The starting design was a 70-residue minibinder with two helices, directed against centrin 2, a calcium-binding protein of the EF-hand family.

Target sequence: KASGFKKASMAASTSQRKRMSSKPELTEQQRQEIREAFDLFDADGTGTIDVKELKVAMRALGFEPKKEEIKKMINEVDKEGTGKMNFSEFLTVMTQKMSEKDTKEEILKAFKLFDDDETGRISFKNLKRVAKELGENLTDEELQEMIDEADRDGDGEVSEQEFLRIMKKTSLY

Starting binder sequence: MEELIEEIREIEREYRRIFRWLLLVFKLIAKFAGEEYREKIEESMEEYSESLAQKLKEKIEEVIEEYEEE

The predicted pose of the binder on its target:
Amino acid sequence: KASGFKKASMAASTSQRKRMSSKPELTEQQRQEIREAFDLFDADGTGTIDVKELKVAMRALGFEPKKEEIKKMINEVDKEGTGKMNFSEFLTVMTQKMSEKDTKEEILKAFKLFDDDETGRISFKNLKRVAKELGENLTDEELQEMIDEADRDGDGEVSEQEFLRIMKKTSLY
Amino acid sequence: MEELIEEIREIEREYRRIFRWLLLVFKLIAKFAGEEYREKIEESMEEYSESLAQKLKEKIEEVIEEYEEE
Repeated sequence: KASGFKKASMAASTSQRKRMSSKPELTEQQRQEIREAFDLFDADGTGTIDVKELKVAMRALGFEPKKEEIKKMINEVDKEGTGKMNFSEFLTVMTQKMSEKDTKEEILKAFKLFDDDETGRISFKNLKRVAKELGENLTDEELQEMIDEADRDGDGEVSEQEFLRIMKKTSLY
Repeated sequence: MEELIEEIREIEREYRRIFRWLLLVFKLIAKFAGEEYREKIEESMEEYSESLAQKLKEKIEEVIEEYEEE
């Protein structure tokens, strides 16, 4: 099922509404928010903003980027070294960042479905319940191996941070 | 030789454990979330499988090089 899916979407039959790459799309409201943030720093109406303003512009949109993230983003948009970025470049960066935020939120919703007793951690009992509900025939040994892979502090359960770390290894977000 | 084979087994076991997490999360999100996240997760599963294949290929080549060196 999953092995052939990417080729089918590249064949473009029923996926005509989707581009060949699976690029994220913004809602109209998200696009407007990005436009408003960009316009805040383009006070002279030149159509460009100083790349040094990128961090502050992202904060206006509710992000808290780390220094290395900002450096990478500037390098991606200002390859010519002009010190400026236009709206299209800003939109491209923010589209990716908003998609990552939405995906992380869905992953955290999944964490809450595992943690149905609201302890803040995924226990062996939680994991076994979910696997059974989803029809997965995982043995107790396999379930314990999953917990052991995720459990960095050795308490036998999986914290929210440990869960996110595992999901990041899969490049899901 | 035996040490290298065990290293290959460890790579496979690690990837298998992480893939099980991804599969369960995929099924949970597909059951309770919209179609757009289903596509992202399916792409991630395929990319993760390709990453596993590439890592195993590199390790096997490493074993072959050590054998030919001796």

Nothing here was measured: every structure and every effect on binding came from computational prediction.

Helix 1 supplied most of the interface. The binder's W21 sat in a hydrophobic pocket that included target F114, L127, M146 and F163, while its L24, V25, L28 and F32 covered the adjoining nonpolar surface. Along the edge, binder R17, R20 and K27 formed salt bridges with target glutamates. Each mutant below was built from, and compared with, the baseline, meaning the best design up to that point.

## Mutant 1: W21L/A33K

Variant W21L/A33K was predicted to be a severely compromised binder. W21 had filled its pocket and hydrogen-bonded to the backbone of target M146, whereas A33, in the binder's loop, only grazed target E106. The mutant could not be placed reliably on the target. Leucine is smaller than tryptophan and lacks its side-chain hydrogen-bond donor, making W21L the likelier cause, although it was not tested alone.

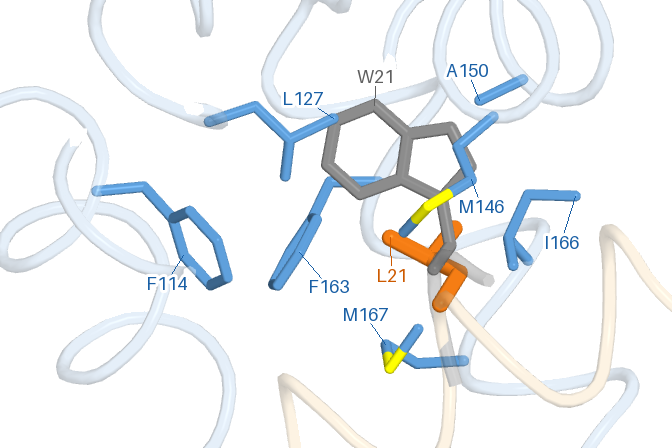
W21L with target residues including F114, L127, M146 and F163, the old side chain in gray, the new in orange and the target's residues in blue. Each close-up shows one of several predicted models, with close polar atoms joined by dashes; the discussion ignores those that don't recur across predictions.

## Mutant 2: L24A/E39R

The computed effect of L24A/E39R on binding was neutral, and the baseline stood. L24 had lain against target F114, A131, L134 and E136; alanine reached only F114. Binder position 39, on helix 2, made no lasting contact. The binder shifted and gained a salt bridge from its K31 to target E133, which may have helped offset the lost packing.

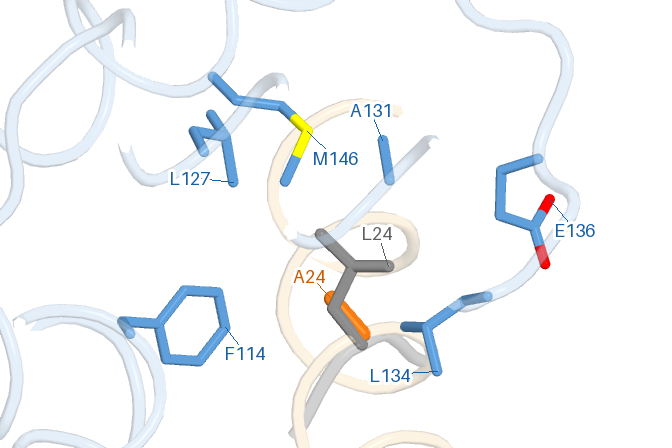
L24A beside target F114, A131, L134 and E136.

## Mutant 3: V25I/E39F

The V25I/E39F variant, built from the baseline, was predicted to be the weaker binder. V25 had nestled against target F163 and M167, and the mutant had no dependable bound arrangement. Since binder E39 lay outside the interface, a plausible inference is that position 25 had little room for isoleucine's extra carbon.

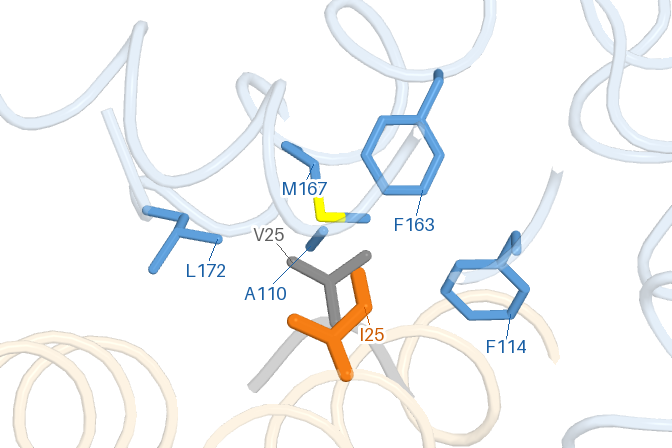
V25I among target A110, F114, F163, M167 and L172.

## Mutant 4: E43R/E46K

For E43R/E46K, the prediction showed essentially no change from the baseline. Binder residue 43 brushed target S22 before and after, and residue 46 had no steady partner. These charge reversals on helix 2 were probably too peripheral to matter, and neither was kept.

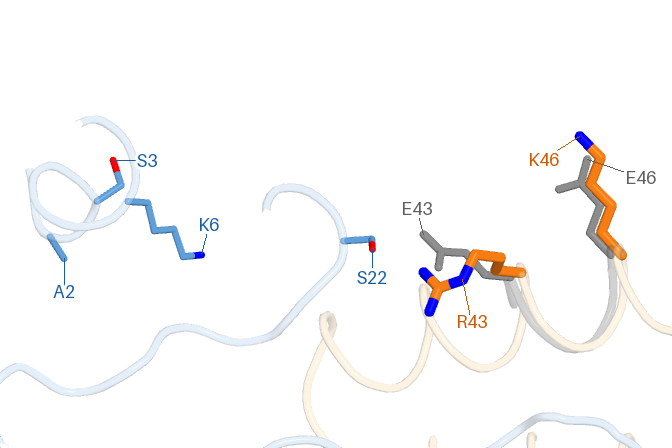
E43R and E46K with target A2, S3, K6 and S22.

## Mutant 5: L23K/S51I

According to the model, L23K/S51I probably enhanced recognition of the target, and by a wide margin. On helix 1, L23 had presented a nonpolar side chain to acidic target E136. Lysine preserved that packing and added a salt bridge, so that binder K23 and K27 both engaged this glutamate. On helix 2, I51 made a glancing contact with target S171 where serine had no steady one.

The binder also shifted, bringing its W21 against target M167 and drawing its L24 off target F114 and A131. The new charge pair is the most evident explanation, but the replacements were not separated. Both were carried into the new baseline.

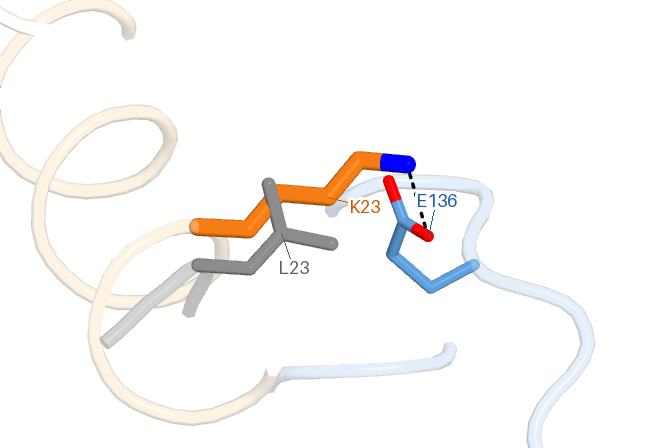
L23K next to target E136.

## Mutant 6: R17N/V25T

Variant R17N/V25T behaved in the prediction as an improved binder. N17 gave up arginine's salt bridge to target E149 but still lay against E145 and E149, and now M146 too. Nearby, binder R16 picked up a salt bridge with target E145. T25 kept valine's contact with target M167 while losing F114 and F163.

Threonine is close to valine in size, which may explain why it was accommodated where the larger isoleucine apparently was not. These mixed gains and losses did not reveal which replacement helped. Both joined the baseline.

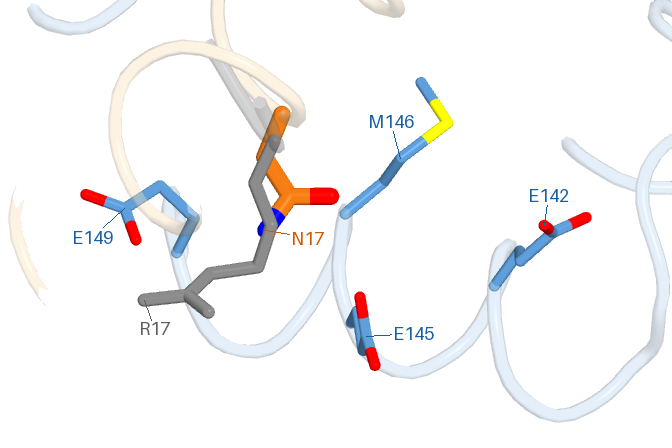
R17N with target E142, E145, M146 and E149.

## Mutant 7: I29A/E69A

For predicted binding, I29A/E69A was neutral, and it was not retained. As the binder shifted, its residue 29 exchanged contact with target A110 for contact with F5. Binder residue 69 stayed out of the interface. A large side chain at position 29 therefore seemed dispensable.

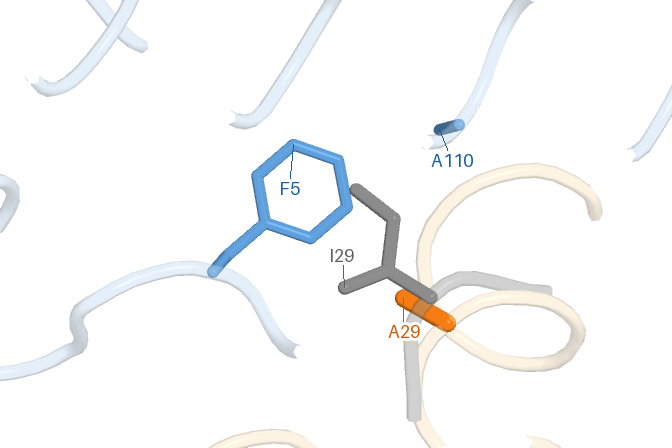
I29A with target F5 and A110.

## Mutant 8: L24R/E43S

The modelled effect of L24R/E43S on binding was strongly negative. L24 had rested against target A131, E136 and M146, while binder E43 had no stable contact. No reliable complex emerged for the mutant. Despite the nearby glutamate, the site around position 24 was mostly nonpolar, and burying arginine's charge there was probably costly.

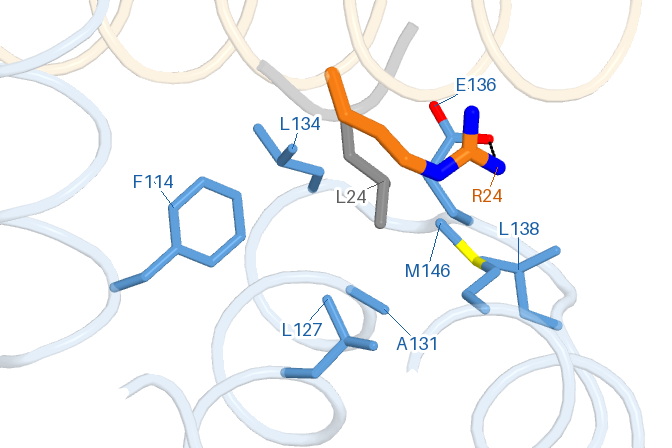
L24R among target F114, L127, A131, E136 and M146.

## Mutant 9: S44M/E46R

Built from the baseline, S44M/E46R was predicted to bind neither more strongly nor more weakly. Methionine lost the hydrogen bond from binder S44 to the backbone of target M20 but still leaned on that residue. Binder position 46 remained unengaged, while K27 gained a hydrogen bond to the backbone of target L134. The exchange appeared even, and the baseline was unchanged.

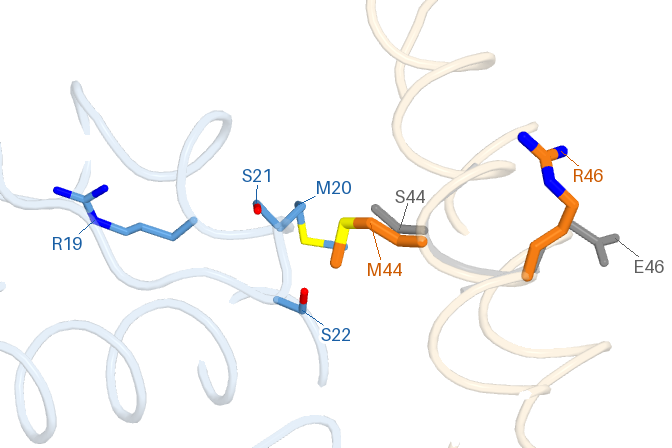
S44M and E46R with target R19, M20, S21 and S22.

## Mutant 10: L24F/A53V

With L24F/A53V, computed binding remained level with the baseline. F24 kept leucine's partners and also reached target F114, L127, V130, L134, L138 and L143; binder residue 53 had no steady contact. Meanwhile, binder K31 lost target L134, and binder S44 lost target M20. The site evidently accepted an aromatic ring, but broader packing brought no net gain, and the pair was not kept.

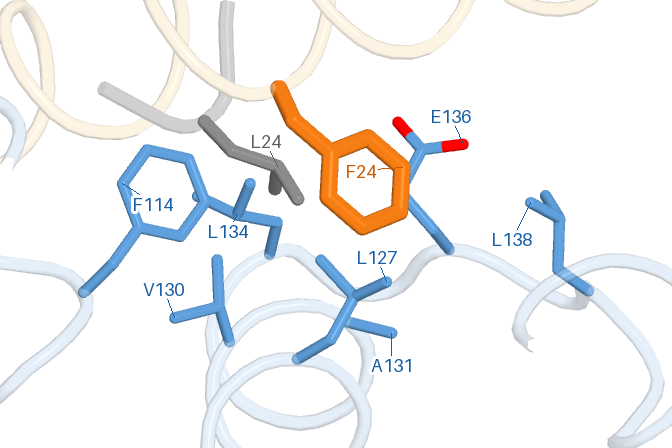
L24F among target F114, L127, V130, A131, L134, E136 and L138.

## Mutant 11: W21F/E50F

Per the model, W21F/E50F probably left recognition of the target intact. F21 held on to target M146, A150, F163 and I166, but lost the rest of the pocket and the backbone hydrogen bond. Binder position 50 lay outside the interface. Set beside the leucine mutant, this suggested that a large aromatic ring mattered more than the hydrogen bond. The baseline kept W21 and E50.

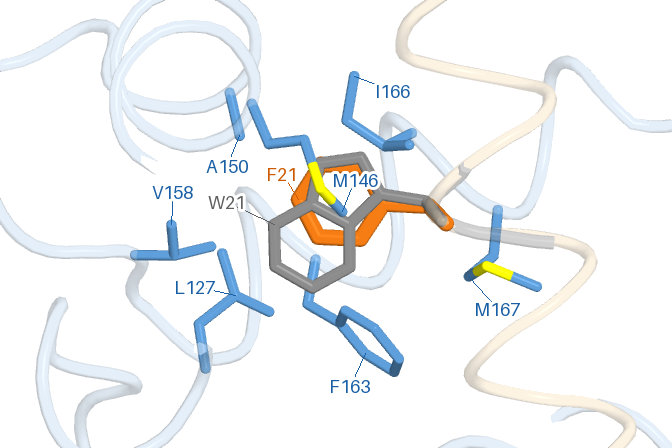
W21F with target M146, A150, F163 and I166.

## Mutant 12: A53N/L56F

Variant A53N/L56F was modelled as equivalent to the baseline and was not carried forward. Neither helix 2 position engaged the target steadily, before or after. A new contact between binder E47 and target S22 made no evident difference.

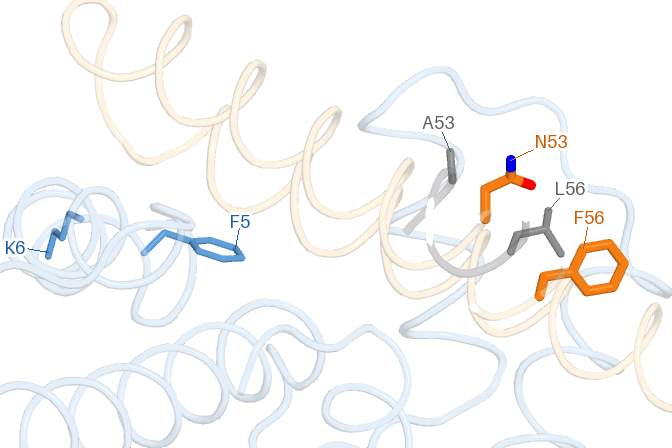
A53N and L56F with target F5 and K6.

## Mutant 13: R20H/S44R

For binding to the target, R20H/S44R was predicted to be detrimental. H20 still touched target L138 and M146 but lost arginine's salt bridges to E142 and E145. In the shifted complex, binder R44 left target M20 for a hydrogen bond with T103 and a salt bridge with E106. Histidine is shorter than arginine and mostly uncharged, so the lost pairing at position 20 may have outweighed those gains.

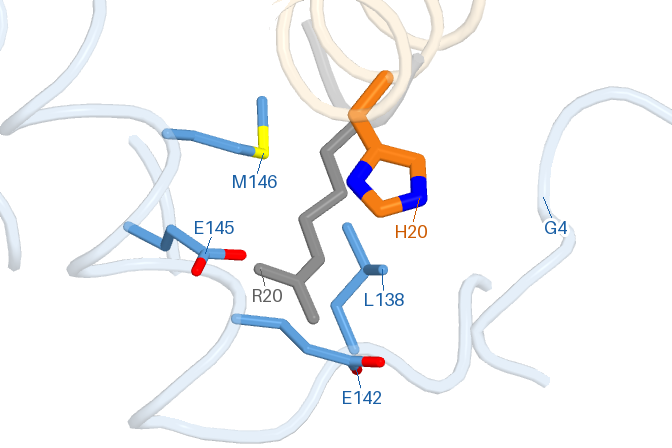
R20H with target L138, E142, E145 and M146.

## Mutant 14: I29A/F32H

The predicted effect of I29A/F32H on binding was neutral. A29 lost target A110 and only skimmed Q16 and M20, while H32 lay against target L113 as phenylalanine had. This end of helix 1 seemed to tolerate both a smaller residue and a more polar ring. The baseline stayed in place.

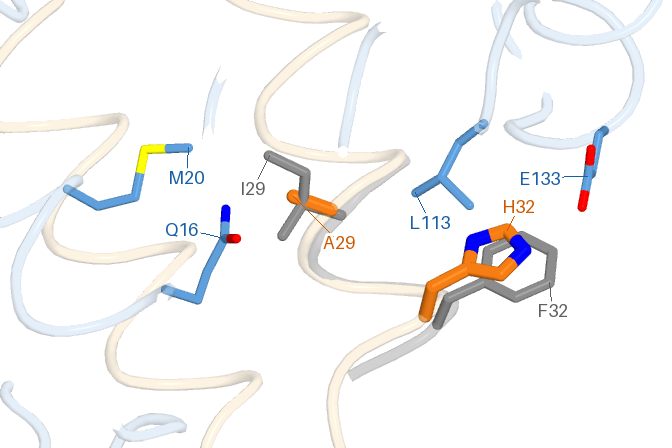
I29A and F32H with target Q16, M20, L113 and E133, the old binder superimposed on the new pose.

## Mutant 15: Y37H/L52F

Compared with the baseline, Y37H/L52F was computed to be the weaker binder. Binder residue 37 had no steady partner in either form, and residue 52 only grazed target K169 and T170. These contacts did not explain the decline. The effect may have been indirect, since binder I18, K31 and S44 each lost some packing.

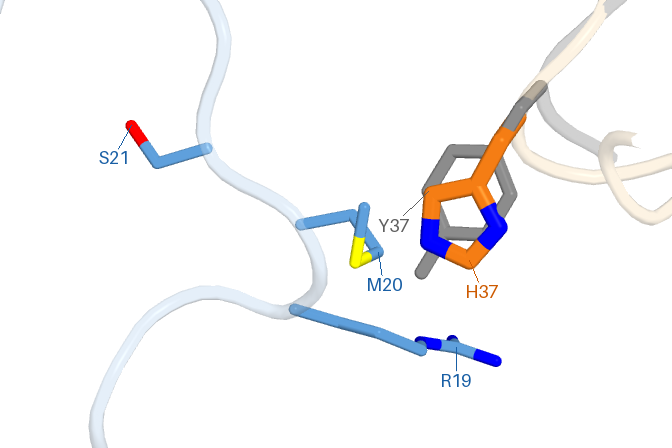
Y37H with target R19, M20 and S21.

## Mutant 16: L28F/I29E

The prediction for L28F/I29E was a large regression from the baseline. L28 had fitted against target L113, F114 and V130; phenylalanine kept L113 but traded the others for L134. Binder E29 left target A110 for A12 and a salt bridge with R19. The ring may have fitted poorly, or a charge may have been unwelcome where isoleucine and alanine both served. The pair could not distinguish these causes.

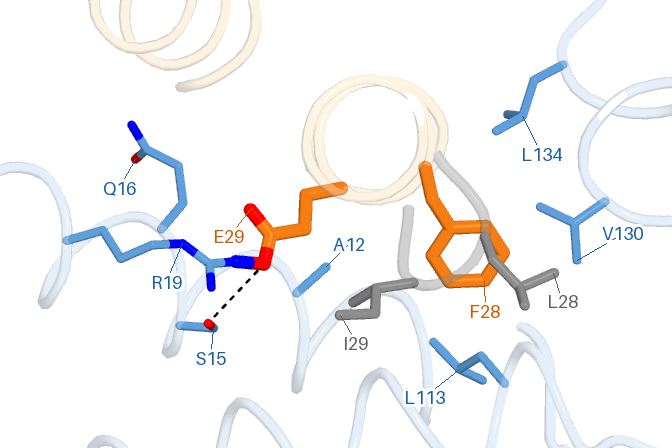
L28F and I29E with target A12, R19, L113, V130 and L134.

## Mutant 17: E43N/L52A

In the model, E43N/L52A probably impaired recognition of the target severely. Direct contacts offered little explanation: binder residue 43 had no steady ones, and residue 52 merely lost a faint touch on target K169. Yet the binder moved, and its I18, K31 and S44 lost interactions. Because the phenylalanine mutant at position 52 also fared worse, leucine there may have helped to position the binder's helices.

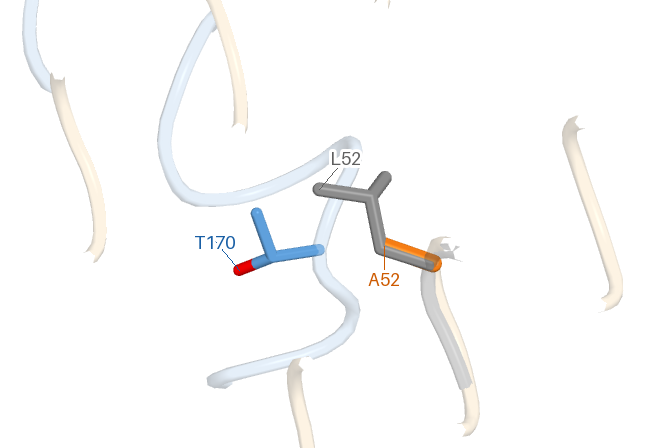
L52A near target T170, with the old binder overlaid on the new pose.

## Mutant 18: K27I/L56D

Variant K27I/L56D behaved in the model as a badly compromised binder. I27 stayed against target L134 but could not form lysine's salt bridge with E136. The binder shifted, and its K31 also lost a salt bridge to target E133. Binder residue 56 had no steady target contact, although aspartate, unlike the tolerated phenylalanine, might have destabilized helix 2. Either replacement could have contributed.

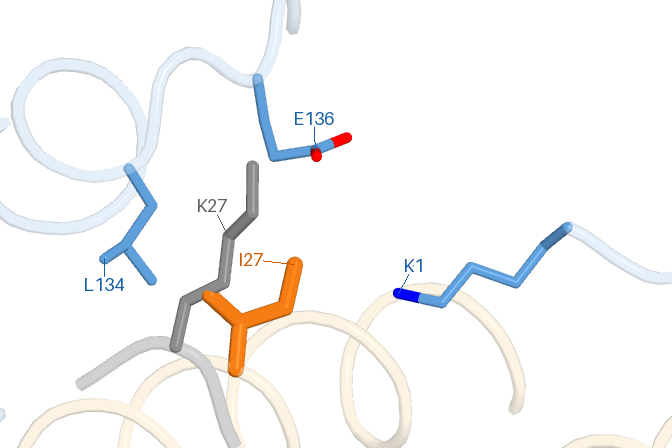
K27I with target K1, L134 and E136.

## The best design and the target's preferences

The best design carried R17N/L23K/V25T/S51I. It had a confidently modelled interface and was predicted to bind far better than the starting design.

Final binder sequence: MEELIEEIREIEREYRNIFRWLKLTFKLIAKFAGEEYREKIEESMEEYSEILAQKLKEKIEEVIEEYEEE

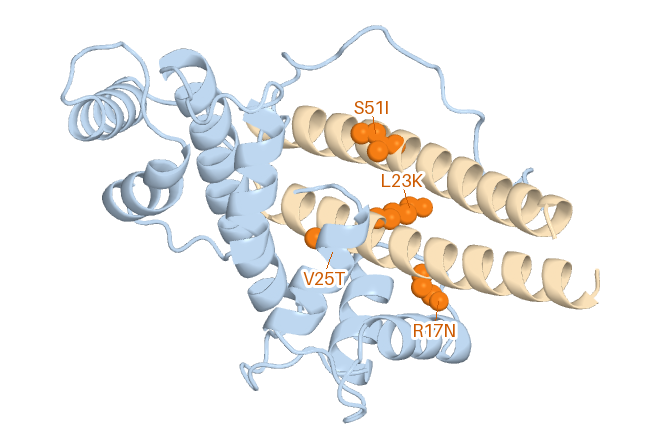
The whole final complex, with the target in pale blue, the binder in pale orange and the side chains that differ from the start as orange spheres.

The predictions favored a binder helix with a hydrophobic stripe, anchored by tryptophan or phenylalanine at position 21. Position 24 accepted nonpolar residues from alanine to phenylalanine, position 25 did best with a compact residue such as threonine or valine, and leucine remained the safer choice at 28. Beside this stripe, the predictions favored long basic side chains: binder R20 facing target E142 and E145, binder K23 and K27 facing target E136, and binder K31 facing target E133. Position 17 did not need a charge, and asparagine served well there.

The changes to avoid, each inferred from a paired replacement, were leucine at 21, a charge at 24 or 29, added bulk at 25 or 28, and loss of the basic residue at 20 or 27. Much of helix 2 tolerated change, but the predictions favored keeping leucine at 52 and a hydrophobic residue at 56, even though these made little or no contact with the target.